User: An arginine on one of my target's strands meets a methionine and two aspartates of my 66-residue minibinder. The target is the Peptidase M23 domain-containing protein from Alloscardovia macacae.

Target: MLRVEGKDTCMSLMGWPLRGVNPAEDIVQPYDAPAQPWLSGHRGVDLRASPGTELIAPATGVISFAGTVGHKDVVVITHPQGWRSTFEPATTTLRRGQRVRRGEVFATRSAGESDHCTDVCVQWGVKVPSPSGSGRHPTYLNPQKLTKLKRIVVKRASL

Starting binder: QRMTAAEFLEFAKRALAIFEEYRRRRGGRSSRDAEDDLLDFVLYIMDIADENNIDAEALDRFLSLL

Backbone model:
Amino acid sequence: MLRVEGKDTCMSLMGWPLRGVNPAEDIVQPYDAPAQPWLSGHRGVDLRASPGTELIAPATGVISFAGTVGHKDVVVITHPQGWRSTFEPATTTLRRGQRVRRGEVFATRSAGESDHCTDVCVQWGVKVPSPSGSGRHPTYLNPQKLTKLKRIVVKRASL
Amino acid sequence: QRMTAAEFLEFAKRALAIFEEYRRRRGGRSSRDAEDDLLDFVLYIMDIADENNIDAEALDRFLSLL
């Protein structure tokens, strides 16, 4: 009960995809899941980011898509277990299939307009795989919740 | 159980046709919502490709048709 090893370590499932994010100041548009799949909503979080801002990988994964979808530049990282982080507008010089580590620069906020907020921003979305054959409902997660540090209260007190 | 690359491409093209008909019938959506729907479709196709170990070249050939 007295092994006070490395516990001051805080852990989160993912990091923010920008350096130095202060959620109170840098979240321009929060996550707001649509009430129904066909209704409007906000399937990711918009973070203040001007064109050219470097994006860092929120978790280890591979670049699985980089290109235009509709009129938006999109980069996608696929993480273990098939979770995907999406970024728009964003471009990358990395190749599809290239591995990235958490915290590694993988893309830049491209010059395109952001159509999800009133400021210049980049949208980060997190989607878990759809069940085989369904095809209708990607399950979105609130990215901000994935960045919450999990406090490890190990030694302050073998209470 | 796994699709071949040829079967995947045929599946993806059929799925695209269904998706386009769905979008047409749902007229009145904002352009923002429509582009979100297209991204969701792309992510769905990528999920299917992953489930079937479809090689990157075959997936890229399909995605280039969009």

Advisor: That is target R84, which faces the binder's second helix. All structures and binding changes here come from computer prediction, with no laboratory measurement.

User: What does the binder edit V42I do?

Advisor: V42, on that helix, rests against target F65 and V69. The edit is predicted to be helpful, giving a new working design. Isoleucine keeps both partners, and its extra carbon probably fills this hydrophobic patch better.

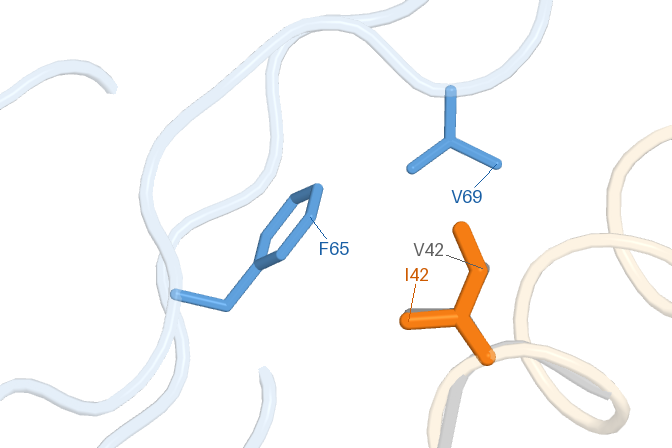
V42I beside target F65 and V69, with the old side chain gray, the new orange and target residues blue. Throughout, dashed lines are the polar contacts of just the one model drawn; the discussion ignores those that don't recur across predictions.

User: What about adding E35H and D47Y?

Advisor: E35 lies against target G70 to K72, hydrogen-bonding to H71, while D47 forms salt bridges with target R84 and K127. The modelled interaction gets much weaker. No reliable pose emerges; losing either carboxylate could be responsible.

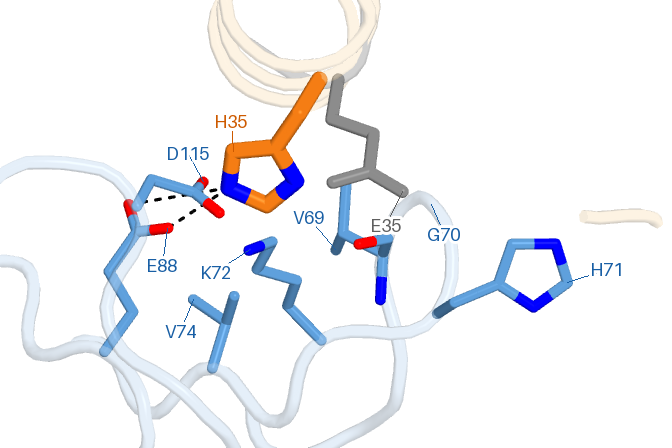
E35H near target G70, H71 and K72.

User: And D40G?

Advisor: Mid-helix, D40 pairs with target R43 and hydrogen-bonds to Y140. This design scores far below the working design. Glycine only grazes Y140, so the lost polar bonds probably matter, and the helix may also loosen.

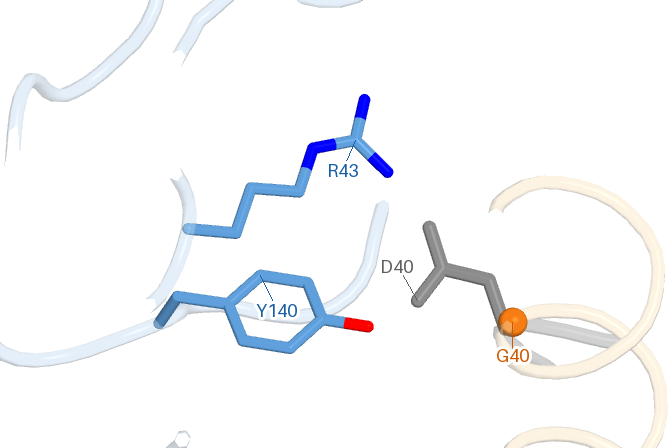
D40G near target R43 and Y140.

User: How does L43D fare?

Advisor: L43 sits against target V76 and K127. The edit is predicted to be very harmful. The binder's placement becomes uncertain, plausibly because burying a charge is costly even beside a lysine.

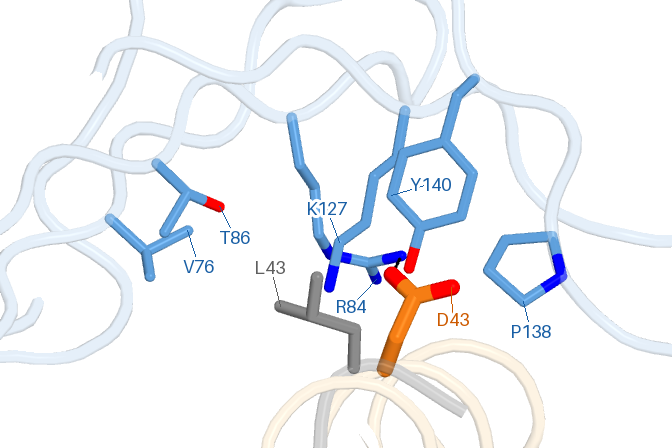
L43D near target V76, T86 and K127.

User: And L43F with E51R?

Advisor: L43 has those same partners, and E51 hydrogen-bonds to target S132. The pair is predicted to diminish binding sharply. There is no dependable pose. Phenylalanine may be too bulky, though the charge reversal could contribute.

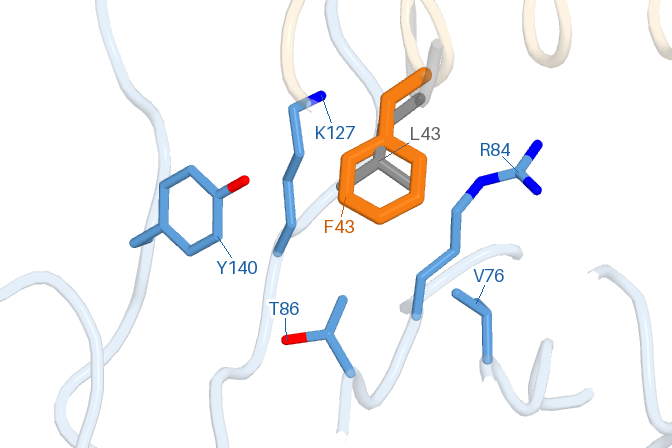
L43F near target V76 and K127.

User: What about R29H, R32H and D37W?

Advisor: Loop residue R29 brushes target W38, R32 contacts target D115 and H116, and D37 has no steady partner. The modelled interaction gets weaker. H29 has no lasting contact, but H32 hydrogen-bonds to D115 and H116, and W37 meets W38, so the contacts don't readily explain the decline.

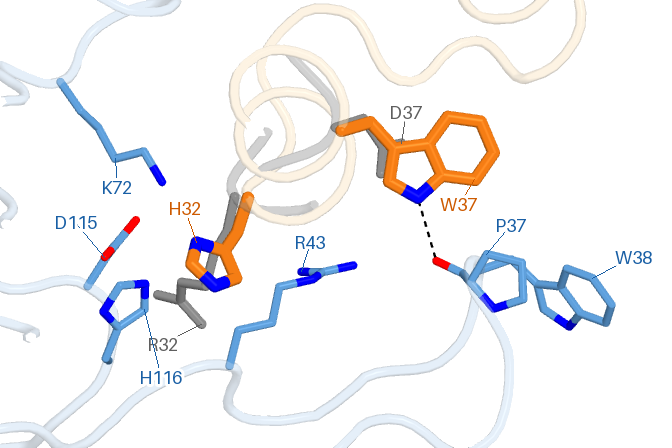
R32H and D37W near target W38, D115 and H116.

User: M46W with E51S?

Advisor: M46 nestles against target S64, F65 and R84, and E51 bonds to target S132. The design scores far below the working design. It cannot be placed confidently; tryptophan may crowd the site, but neither edit is tested alone.

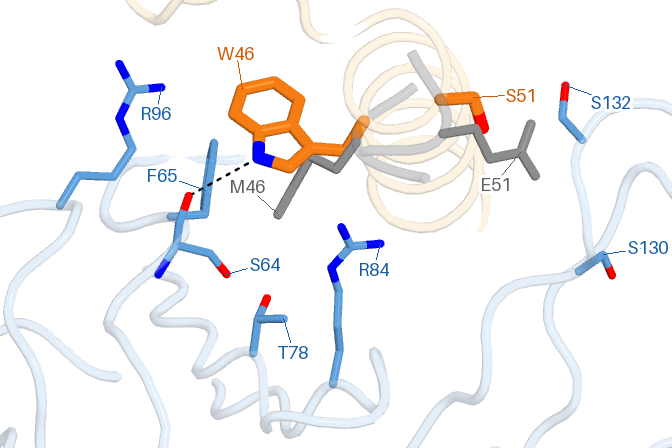
M46W and E51S near target F65, R84 and S132.

User: What does D47M do?

Advisor: Besides its salt bridges, D47 touches target P129 and hydrogen-bonds to the S130 backbone. The edit is predicted to be very harmful. No convincing complex forms. Methionine, like tyrosine earlier, is uncharged, suggesting that target R84 and K127 need an acidic partner.

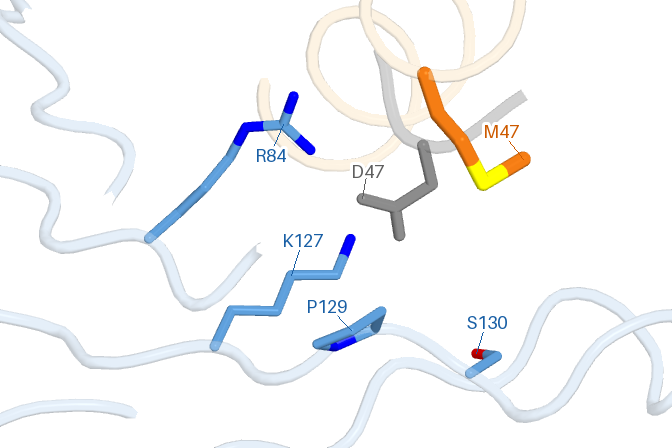
D47M near target R84, K127 and S130.

User: And D37S with D40E?

Advisor: D37 lacks a steady contact, while D40 engages target R43 and Y140. The pair is predicted to diminish binding. S37 stays free, and E40 keeps Y140 but loses the salt bridge. The longer acid may fit poorly, and some contacts elsewhere along the helix also disappear.

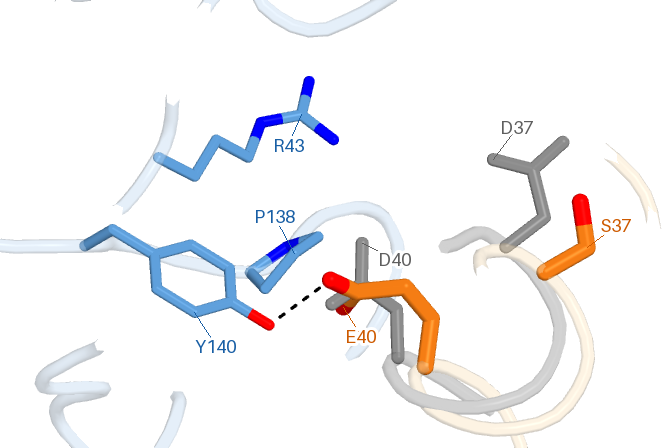
D40E and D37S near target R43 and Y140.

User: How about S31R with E35D?

Advisor: S31 has no regular partner, and E35 lies along target G70, H71 and K72. The modelled interaction gets stronger, so both edits join the working design. R31 reaches H71, while D35 retains the hydrogen bonds to it. Either the added contact or the shorter acid could explain the gain.

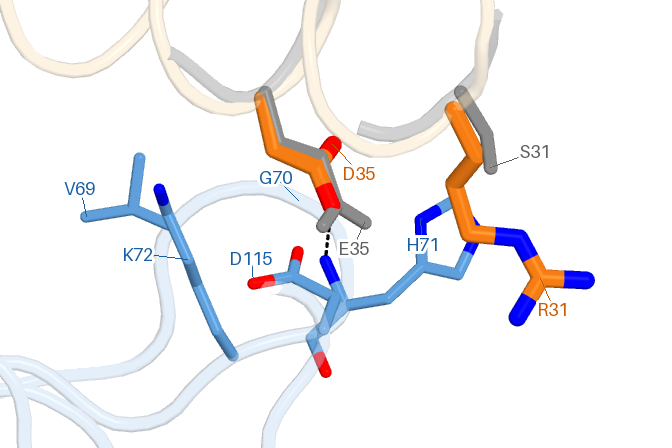
E35D and S31R near target G70, H71 and K72.

User: A56F, F62L and L63F?

Advisor: In the third helix, A56's backbone bonds to target R96, F62 has no steady target contact, and L63 touches target F65. The design scores below the working design. F56 meets target S64, R96 and G97 without that backbone bond, L62 stays unengaged, and F63 keeps F65. Contacts lost along the second helix may outweigh the new packing.

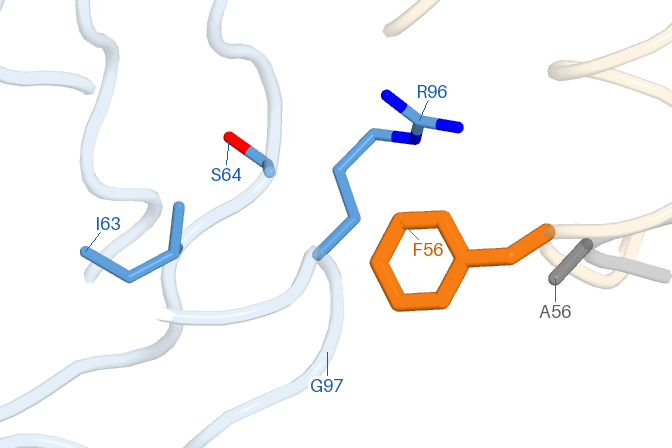
A56F near target S64, R96 and G97.

User: What happens with L39Y?

Advisor: L39 fits among target V69, V74 and T86. The edit is predicted to diminish binding greatly. The pose becomes unreliable, probably because tyrosine is too large or polar for this spot.

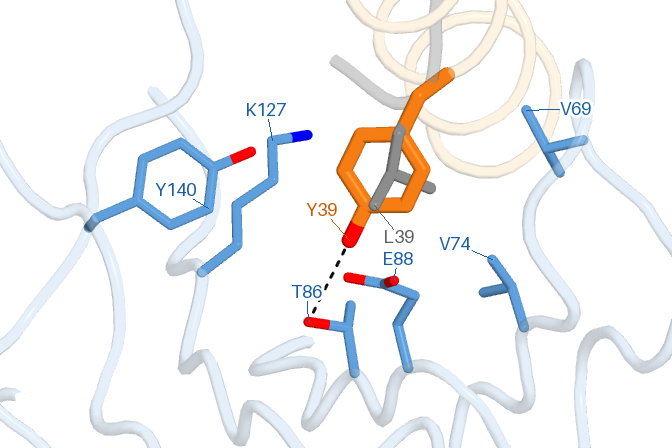
L39Y near target V69, V74 and T86.

User: And R2L, M46L and A56F?

Advisor: R2 has no steady partner, M46 touches target S64, F65 and R84, and A56 bonds to target R96. The combination is predicted to be harmless, scoring about level, and the working design stays. L2 remains free, L46 keeps only R84, and F56 touches target G97. Gains and losses elsewhere may cancel.

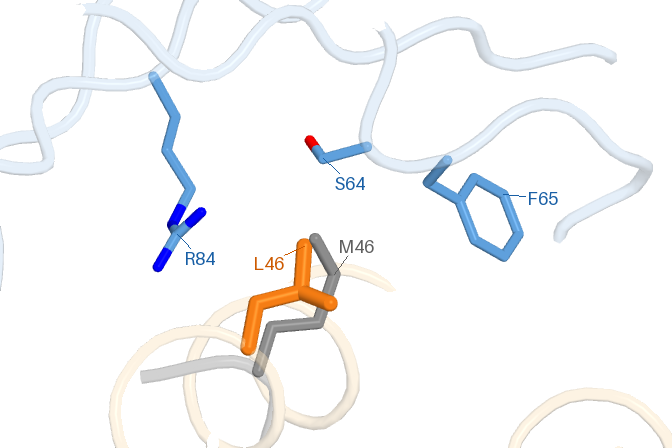
M46L near target S64, F65 and R84.

User: What if M46L comes with L63F and L66I?

Advisor: M46 starts with the same partners, L63 touches target F65, and terminal L66 has no steady contact. This set is predicted to boost binding and enters the working design. L46 holds target S64 and R84, F63 keeps F65, and I66 stays free. Binder D36 also gains a salt bridge to target R43. The helix may seat better, though no single edit can take the credit.

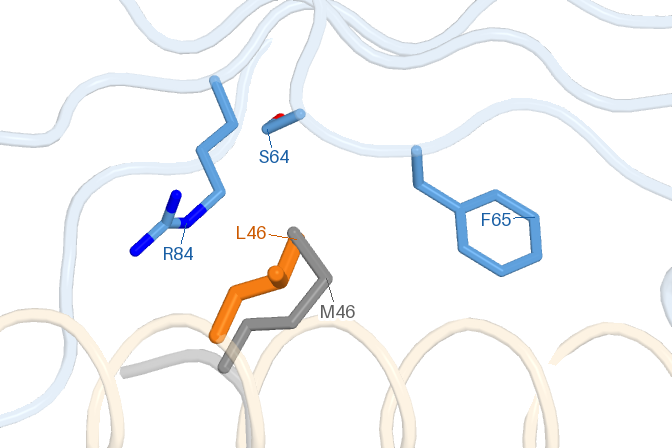
M46L alongside target S64, F65 and R84.

User: How does D35Y fare?

Advisor: D35 touches target G70 and K72 and hydrogen-bonds to the H71 backbone. The modelled interaction gets far weaker. Tyrosine contacts target V69, K72, V74 and E88 but forfeits the hydrogen bond. Binder R31 also loses H71, and binder D36 its bridge to K72, suggesting that the ring disrupts a polar network.

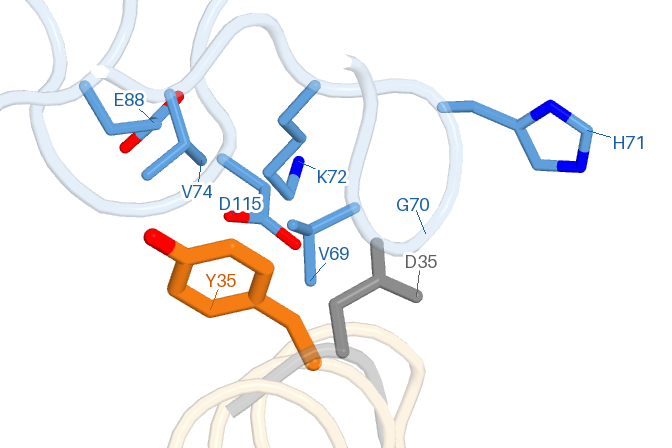
D35Y near target H71, K72 and E88.

User: And L38Y with L39G?

Advisor: L38 leans on target V69, and L39 on target V74 and T86. The pair is predicted to be very harmful. No trustworthy pose remains. Glycine probably leaves a cavity, although tyrosine may also interfere.

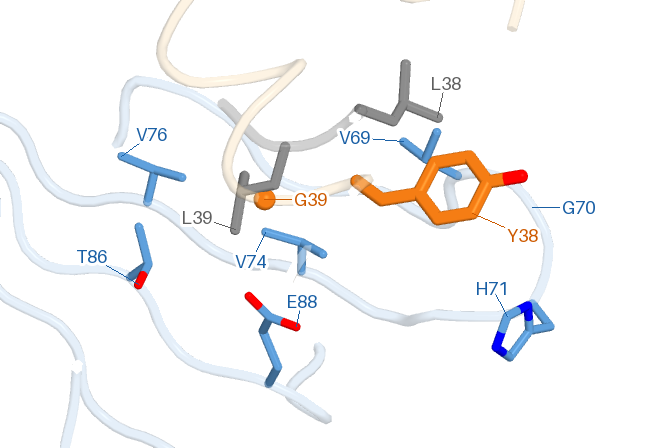
L39G and L38Y near target V69, V74 and T86.

User: Which design comes out best?

Advisor: The working design with S31R, E35D, V42I, M46L, L63F and L66I scores far above the start, with a confidently predicted interface.

Final binder: QRMTAAEFLEFAKRALAIFEEYRRRRGGRSRRDADDDLLDFILYILDIADENNIDAEALDRFFSLI

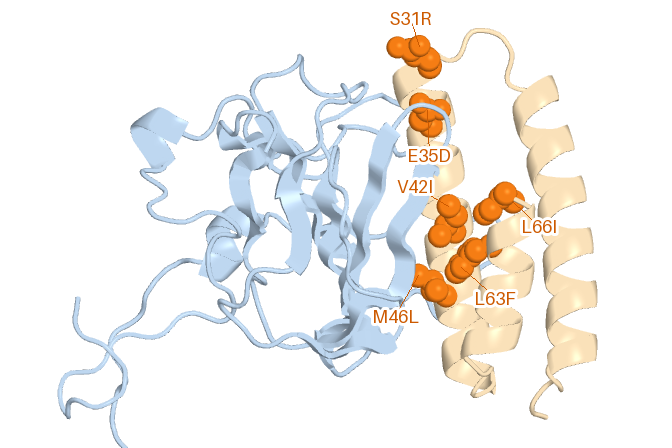
The final complex, with the target pale blue, the binder pale orange and changed side chains as orange spheres.

User: So what does this target want?

Advisor: The predictions favor a helix combining well-placed acids with aliphatic packing. Binder D40 pairs with target R43, binder D47 with target R84 and K127, and binder D35 bonds to the backbone of target H71, a residue that binder R31 also touches. Binder D36, D50 and D60 add salt bridges, though no edit tests them.

For packing, the predictions favor leucine at binder positions 38, 39 and 43 and isoleucine at 42, covering target F65, V69, V74 and V76. Position 46 accepts leucine or methionine, and 63 leucine or phenylalanine.

They argue against removing the acids at 35, 40 or 47, putting an acid at 43, or placing tyrosine at 35 or 39. Glutamate at 40 and aromatics at 38, 43 or 46 also look unfavorable, though that evidence comes only from combined edits.